# Mutations in a nanobody designed against a Vibrio Factor VIII intron 22 protein

The target is a Vibrio protein annotated as Factor VIII intron 22 protein, and the sequence used may be one domain of it. The binding site is mostly helical, with hydrophobic side chains alongside charged and polar ones. The binder is a 116-residue nanobody (VHH).

Target sequence: MDSLHHQIFRNIDNYRLKAQDLKTEMYLCEAVLTKSNGCERALHAYNDACQKLVRRSQEVGDDYCAIRVLKKLHYALVNEMNNPDRGQAFRHKSYLLACDTLVEMCRLYRLYENEPRAQMCQEEFSRSITCNHPPKSH

Starting nanobody: EVKLVESGGGLVQPGGSLRLSCAASGSLSNFWLIGWYRQTPGKQRDLVADITSTGSILYGDSVKGRFTISRDNTKNTVYLQMNSLKPEDTAVYYCYGFSRALVNYWGQGTQVTVSS

This is the structural model for those sequences.
Amino acid sequence: MDSLHHQIFRNIDNYRLKAQDLKTEMYLCEAVLTKSNGCERALHAYNDACQKLVRRSQEVGDDYCAIRVLKKLHYALVNEMNNPDRGQAFRHKSYLLACDTLVEMCRLYRLYENEPRAQMCQEEFSRSITCNHPPKSH
Amino acid sequence: EVKLVESGGGLVQPGGSLRLSCAASGSLSNFWLIGWYRQTPGKQRDLVADITSTGSILYGDSVKGRFTISRDNTKNTVYLQMNSLKPEDTAVYYCYGFSRALVNYWGQGTQVTVSS
């Protein structure tokens, strides 16, 4: 049986490798989305990859990483919902996912008593919708 | 137009229980998130609990294990069951909702006082 120190360091290394795999998946899905020219499957794949990393980060208590990944995803989704080269269905899907990420970011900011950041995110997103007239939320 | 109306506040002894209700004038399906905040004089509003449209629940650290949030879609009402109440739970409790139209809704608040 390995010593307790070896088991602790092996467990840390396994966590780091798993997190690195999730980051690699996120970046690969981002690249596919960028080249996809409005493919809904690429959009969902990128969202899912980011959300996996967010969930993993929250499980280990790294809410700072979770917020950073959510922000990255959110702004990519806002860009796609406002992209005039995209079809209506794709832009509407991007809008719904952007709302979901906005809710998650604001929950975390408010959990850590950062109301100014939560309000800023909501206001910025609302201005973005008004200027670009995305599909209705429902 | 959506309106949030709280009820169930009051005076209770330490160790007691209360259940708060937040009745929405429209469907709860109109919200991305609905929940409860509380505020004591001179302090910022603190998150107590929230529940998303998909059923994901988040609790503030000081209330975990003692408070339970739930929703009844047929009554368009969200509940906060508060058990094992402590003097530090004394506050005005506000219902909060973030609608799918991206509008923040706040109730008028209901006072909860925990004292002997």

Numbering is sequential along each chain and follows no antibody scheme. All structures and outcomes here are computed predictions, not measurements.

In the starting model, binder Trp32, Leu33, Phe98 and Leu102 cover a hydrophobic surface that includes target Cys99, Leu102, Val103 and Phe125. Binder Asp50, Thr52, Ser56 and Leu58 gather around target Arg107. Binder Tyr96 hydrogen-bonds to target Arg110 and Gln122, and binder Asn104 to the same glutamine.

Each candidate is made from, and compared with, the best design so far, called the reference.

## 1. Leu102Arg

Leu102Arg, in CDR3, is predicted to impair binding severely. Binder Leu102 rests against target Phe125, whereas the arginine variant cannot be placed on the target with confidence. A charged group is probably a poor substitute in this hydrophobic contact.

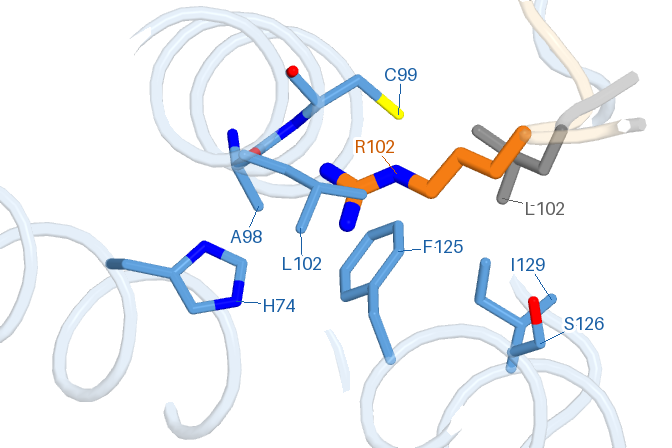
Leu102Arg laid onto the reference pose, with the old side chain gray, the new one orange and target residues, including Phe125, Ser126 and Ile129, blue. Dashes in these pictures mark polar contacts in a single prediction; only those that persist from model to model count as bonds in the text.

## 2. Leu102Phe

At the same position, Leu102Phe is predicted to be very harmful. Phenylalanine could in principle stack on target Phe125, which the leucine touches, but no reliable complex emerges. Hydrophobicity alone seems insufficient, and size or shape may also matter.

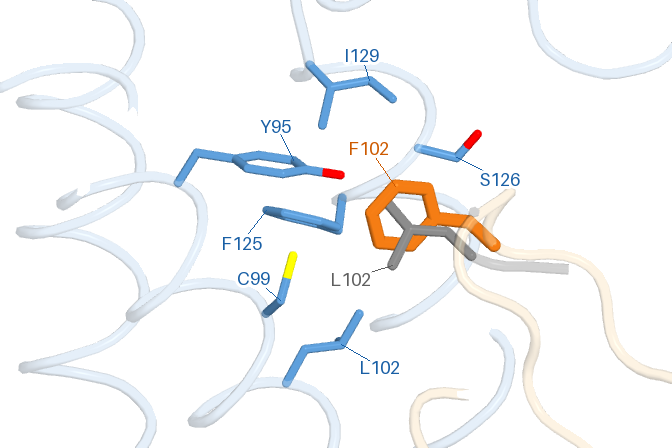
Leu102Phe with target Tyr95, Cys99, Leu102, Phe125, Ser126 and Ile129.

## 3. Thr52Gln

The CDR2 mutation Thr52Gln is predicted to impair binding greatly. The threonine lies against target Arg107, and with glutamine the binding mode becomes uncertain. The longer side chain may crowd the binder residues around that arginine.

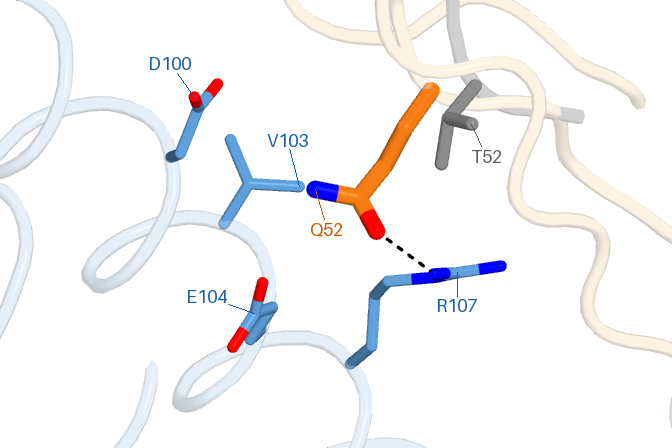
Thr52Gln with target Asp100, Val103, Glu104 and Arg107.

## 4. Asp50His

Asp50His, also in CDR2, is predicted to be strongly harmful. The aspartate forms a salt bridge with target Arg107, which a largely neutral histidine cannot reproduce. Losing this charge pair plausibly explains why the candidate has no dependable pose.

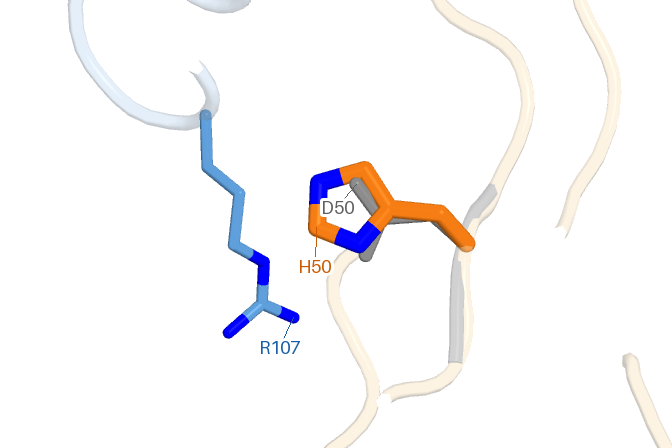
Asp50His laid onto the reference pose, with target Arg107.

## 5. Phe98Leu

In CDR3, Phe98Leu is predicted to impair binding sharply. The phenylalanine ring contacts target Leu102, Val103 and Gln122, while the leucine variant gives no trustworthy arrangement. A smaller, branched side chain probably cannot span the same surface.

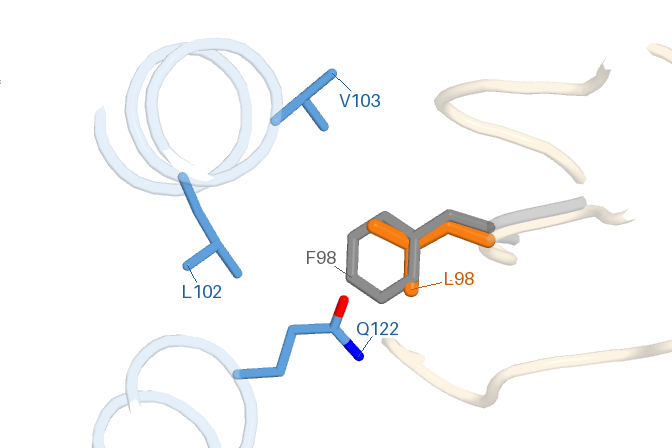
Phe98Leu with target Leu102, Val103 and Gln122.

## 6. Phe98His

Phe98His is predicted to be very harmful as well. Histidine keeps a flat ring, but the docking is too uncertain to assign contacts. Its smaller, more polar ring is likely a poor partner for target Leu102 and Val103, which phenylalanine covers.

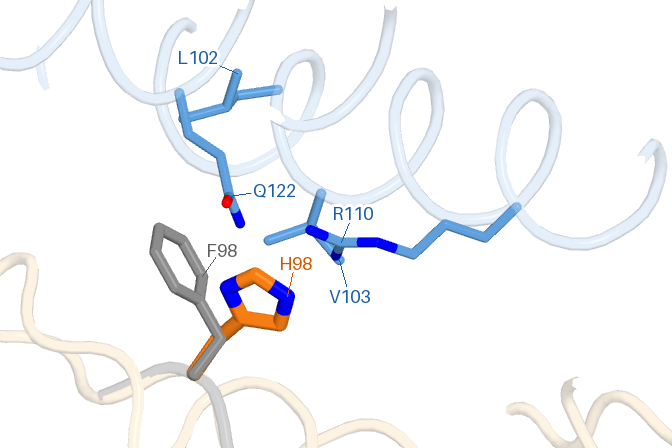
Phe98His laid onto the reference pose, with target Leu102, Val103, Arg110 and Gln122.

## 7. Asn104Tyr

The CDR3 mutation Asn104Tyr is predicted to impair binding severely. Asparagine hydrogen-bonds to target Gln122, and the tyrosine variant has no well-defined placement. The much larger side chain may both break that bond and clash nearby. The starting design remains the reference.

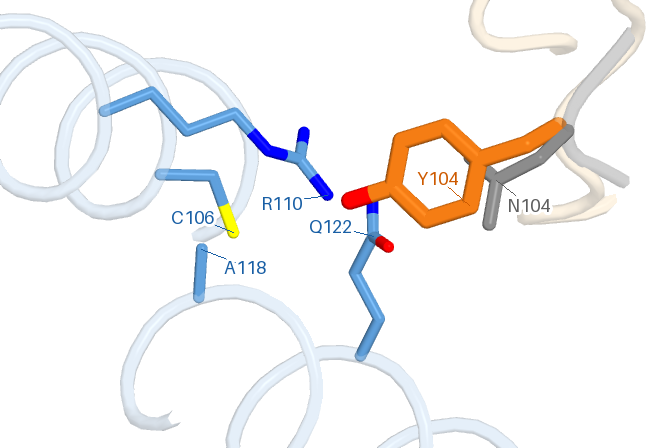
Asn104Tyr laid onto the reference pose, with target Cys106, Arg110, Ala118 and Gln122.

## 8. Ile57Leu

Ile57Leu, in CDR2, is predicted to improve binding. Either side chain only grazes target Arg107, and binder Thr52 loses its contact with that arginine. The contacts do not explain the gain, although the change in branching might let the loop settle differently. Leu57 is carried forward in the new reference.

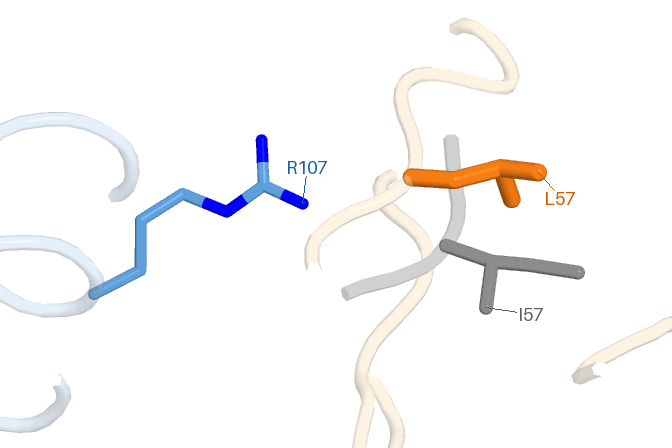
Ile57Leu with target Arg107.

## 9. Trp32Leu

In CDR1, Trp32Leu is predicted to be helpful. Tryptophan touches target Leu96, Cys99 and Val103, and leucine keeps Cys99 and Val103 while giving up Leu96. A compact hydrophobic side chain may fit this helical surface more comfortably than the bulky indole. The reference now carries Trp32Leu/Ile57Leu.

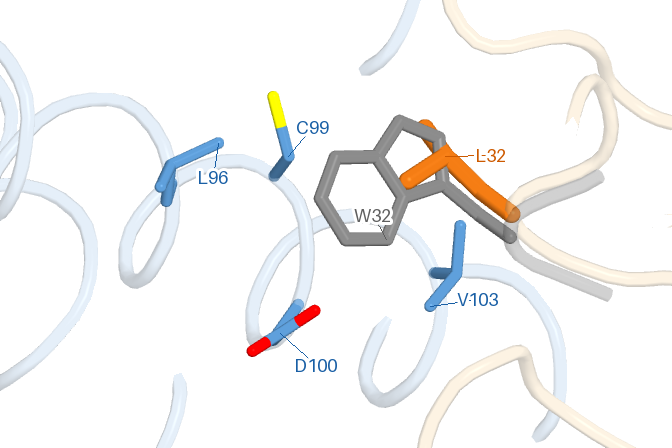
Trp32Leu with target Leu96, Cys99, Asp100 and Val103.

## 10. Phe98Val

Phe98Val is predicted to impair binding. Valine still touches target Val103 but no longer reaches target Leu102 or Gln122, and binder Tyr96 loses its hydrogen bond to that glutamine. Binder Leu33, Leu58 and Leu102 gain contacts with target Arg107, Leu108 and Leu102, respectively, but these apparently do not make up for the missing ring.

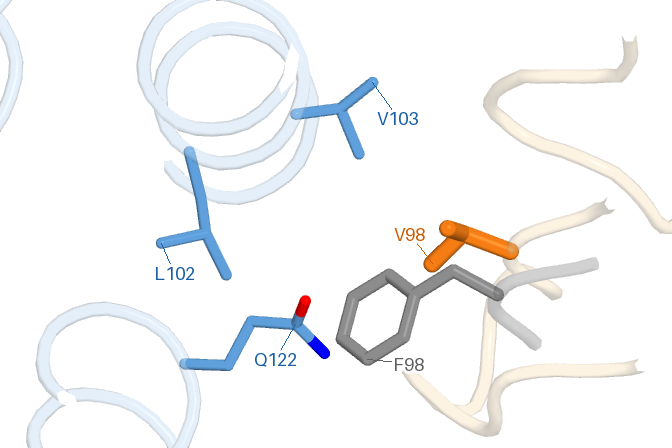
Phe98Val with target Leu102, Val103 and Gln122.

## 11. Phe98His

Repeated on the current reference, Phe98His is again predicted to be strongly harmful. The phenylalanine contacts with target Leu102, Val103 and Gln122 give way to an unresolved binding mode. The leucines at binder positions 32 and 57 do not appear to make a polar ring acceptable here.

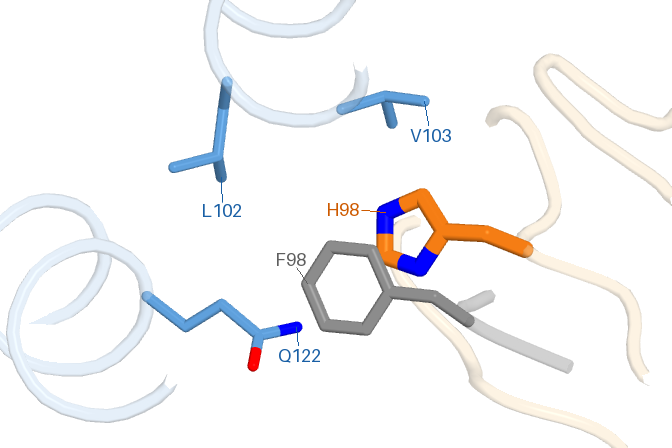
Phe98His with target Leu102, Val103 and Gln122.

## 12. Leu33Tyr

The CDR1 mutation Leu33Tyr is predicted to impair binding greatly. In this reference the leucine sits against target Val103, and with tyrosine no credible complex is modelled. There may be too little room for a large ring with a polar hydroxyl.

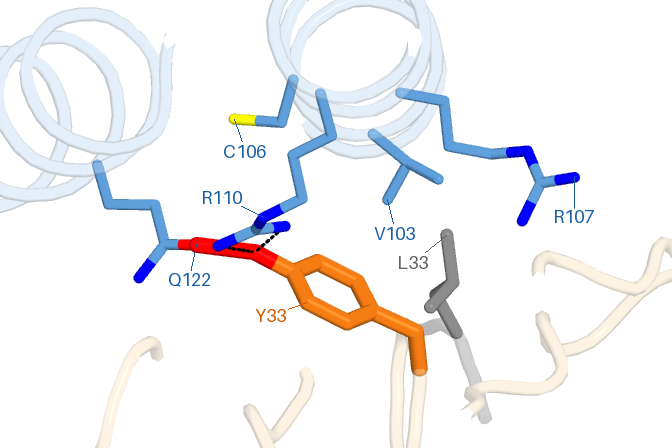
Leu33Tyr with target Val103, Cys106, Arg107, Arg110 and Gln122.

## 13. Ser29Asp

Ser29Asp, in CDR1, is predicted to improve binding. Neither serine nor aspartate touches the target consistently, though binder Leu33 regains the contact with target Arg107 that it has in the starting design. The benefit may be indirect, through loop shape or longer-range attraction to basic target residues, but the contacts leave this open. The reference becomes Ser29Asp/Trp32Leu/Ile57Leu.

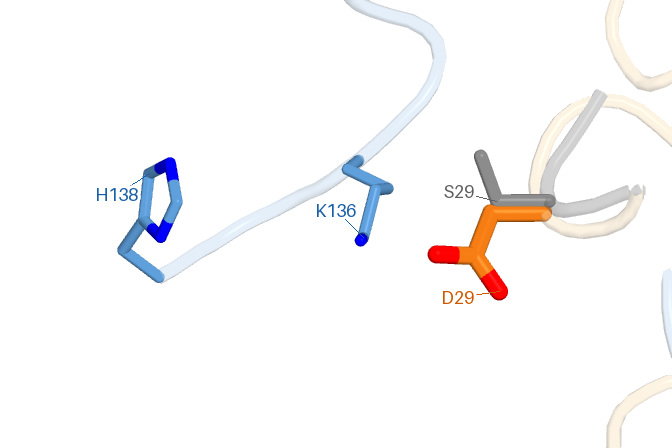
Ser29Asp with target Lys136 and His138.

## 14. Ile51Ala

In CDR2, Ile51Ala is predicted to be harmful. Both residues make only marginal contact with target Arg107, and binder Arg100 gains a contact with target Lys136, so the interface offers no clear explanation. Alanine may be too small to support the loop from within the nanobody.

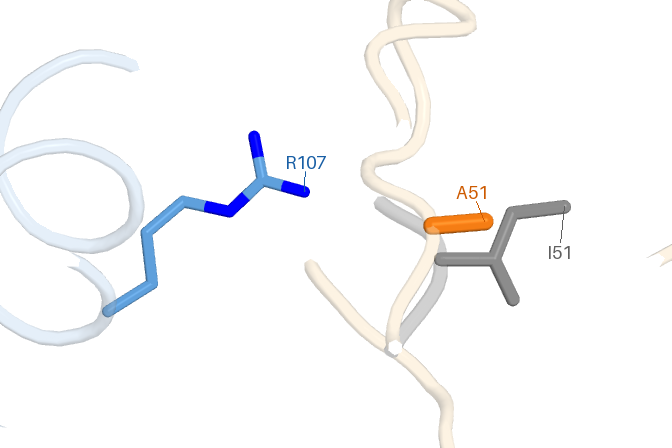
Ile51Ala with target Arg107.

## 15. Phe98Leu

On the updated reference, Phe98Leu is once more predicted to impair binding severely. Leucine keeps the contact with target Gln122 but loses target Leu102 and Val103. Binder Leu47 also parts from target Leu111, while binder Arg100 gains a backbone hydrogen bond with target Tyr95. Leucine and valine thus each retain a different part of the phenylalanine footprint, which suggests that the full ring is needed to bridge it.

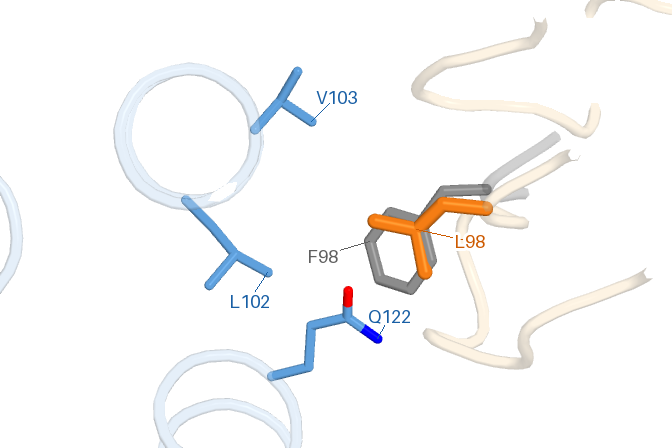
Phe98Leu with target Leu102, Val103 and Gln122.

## 16. Asp50Glu

Asp50Glu is predicted to be very harmful. Glutamate keeps the charge that aspartate uses to pair with target Arg107, yet the candidate cannot be docked reliably. Together with the histidine result, this suggests that the salt bridge depends on side-chain length as well as charge.

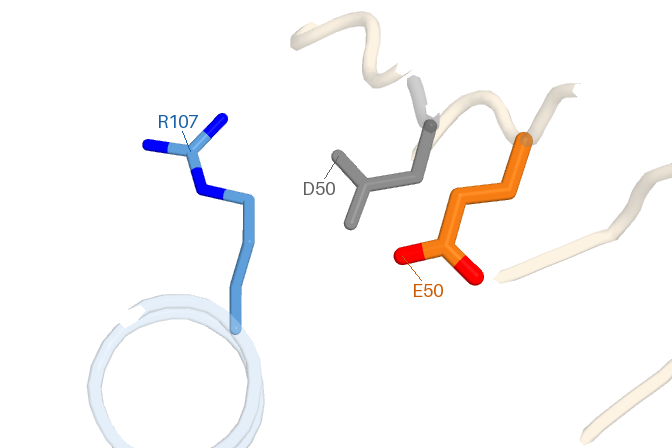
Asp50Glu with target Arg107.

## 17. Ile51Trp

Ile51Trp is predicted to be harmless, leaving binding about the same. The faint contact of isoleucine with target Arg107 disappears, binder Leu33 also loses that arginine, and binder Thr54 picks up target Asp100. Given the alanine result, position 51 may need hydrophobic bulk more than any particular target contact. The reference keeps isoleucine.

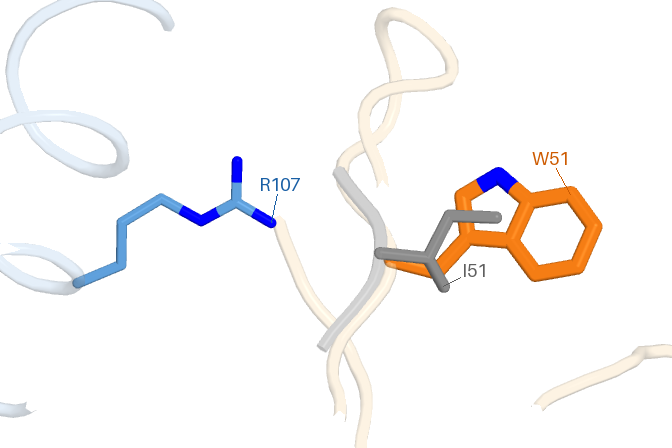
Ile51Trp with target Arg107.

## 18. Leu102Phe

In the current background, Leu102Phe is predicted to impair binding. Binder Leu102 touches target Phe125 and Ser126. Phenylalanine keeps Phe125, loses Ser126 and extends to target Tyr95, Cys99, Leu102 and Ile129. The broader footprint does not explain the setback, though the ring may fit only with strain. The penalty is milder than in candidate 2, but the reference retains leucine.

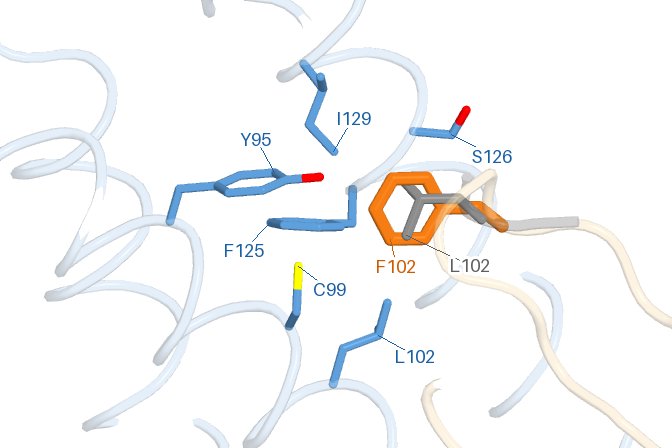
Leu102Phe with target Tyr95, Cys99, Leu102, Phe125, Ser126 and Ile129.

## The resulting design

The best design is Ser29Asp/Trp32Leu/Ile57Leu. It is predicted to bind far better than the starting nanobody, and its interface is modelled with confidence.

Final sequence: EVKLVESGGGLVQPGGSLRLSCAASGSLDNFLLIGWYRQTPGKQRDLVADITSTGSLLYGDSVKGRFTISRDNTKNTVYLQMNSLKPEDTAVYYCYGFSRALVNYWGQGTQVTVSS

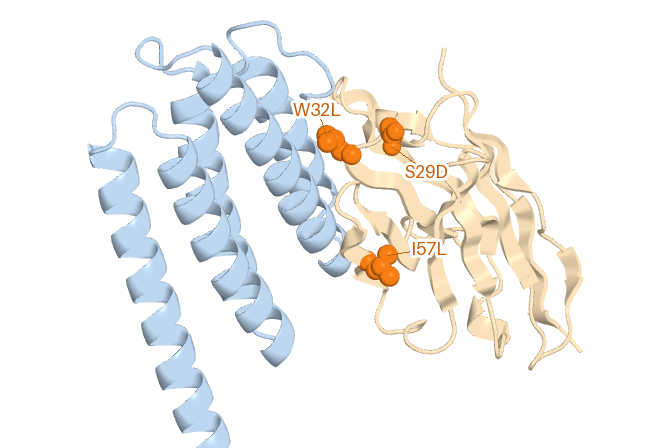
The whole final complex, with the target pale blue, the binder pale orange and the Ser29Asp/Trp32Leu/Ile57Leu side chains as orange spheres.

## What the predictions favor

On the hydrophobic surface, the predictions favor closely fitted nonpolar side chains. Binder Phe98 bridges target Leu102, Val103 and Gln122, and leucine, valine and histidine all fall short there. Around it, leucine is preferred to the larger aromatic residues tried: at binder position 32 against target Cys99 and Val103, at 33 against Val103 and Arg107, and at 102 against Phe125 and Ser126.

On the polar side, they favor binder Asp50 for the salt bridge to target Arg107, and a small hydrogen-bonding residue, binder Asn104, for target Gln122. Binder Ser56 and Leu58 also engage target Arg107, and binder Tyr37 and Tyr96 engage target Arg110, although no candidate tests these positions. Away from the main contacts, binder Asp29, Leu57 and a bulky hydrophobic residue at 51 are favored, probably for indirect reasons.

The binder changes that the predictions argue against are shrinking or polarizing position 98, altering charge or length at 50, enlarging 33, 52 or 104, cutting 51 back to alanine, and placing arginine or phenylalanine at 102. At this site, side-chain fit appears to matter more than a wider footprint.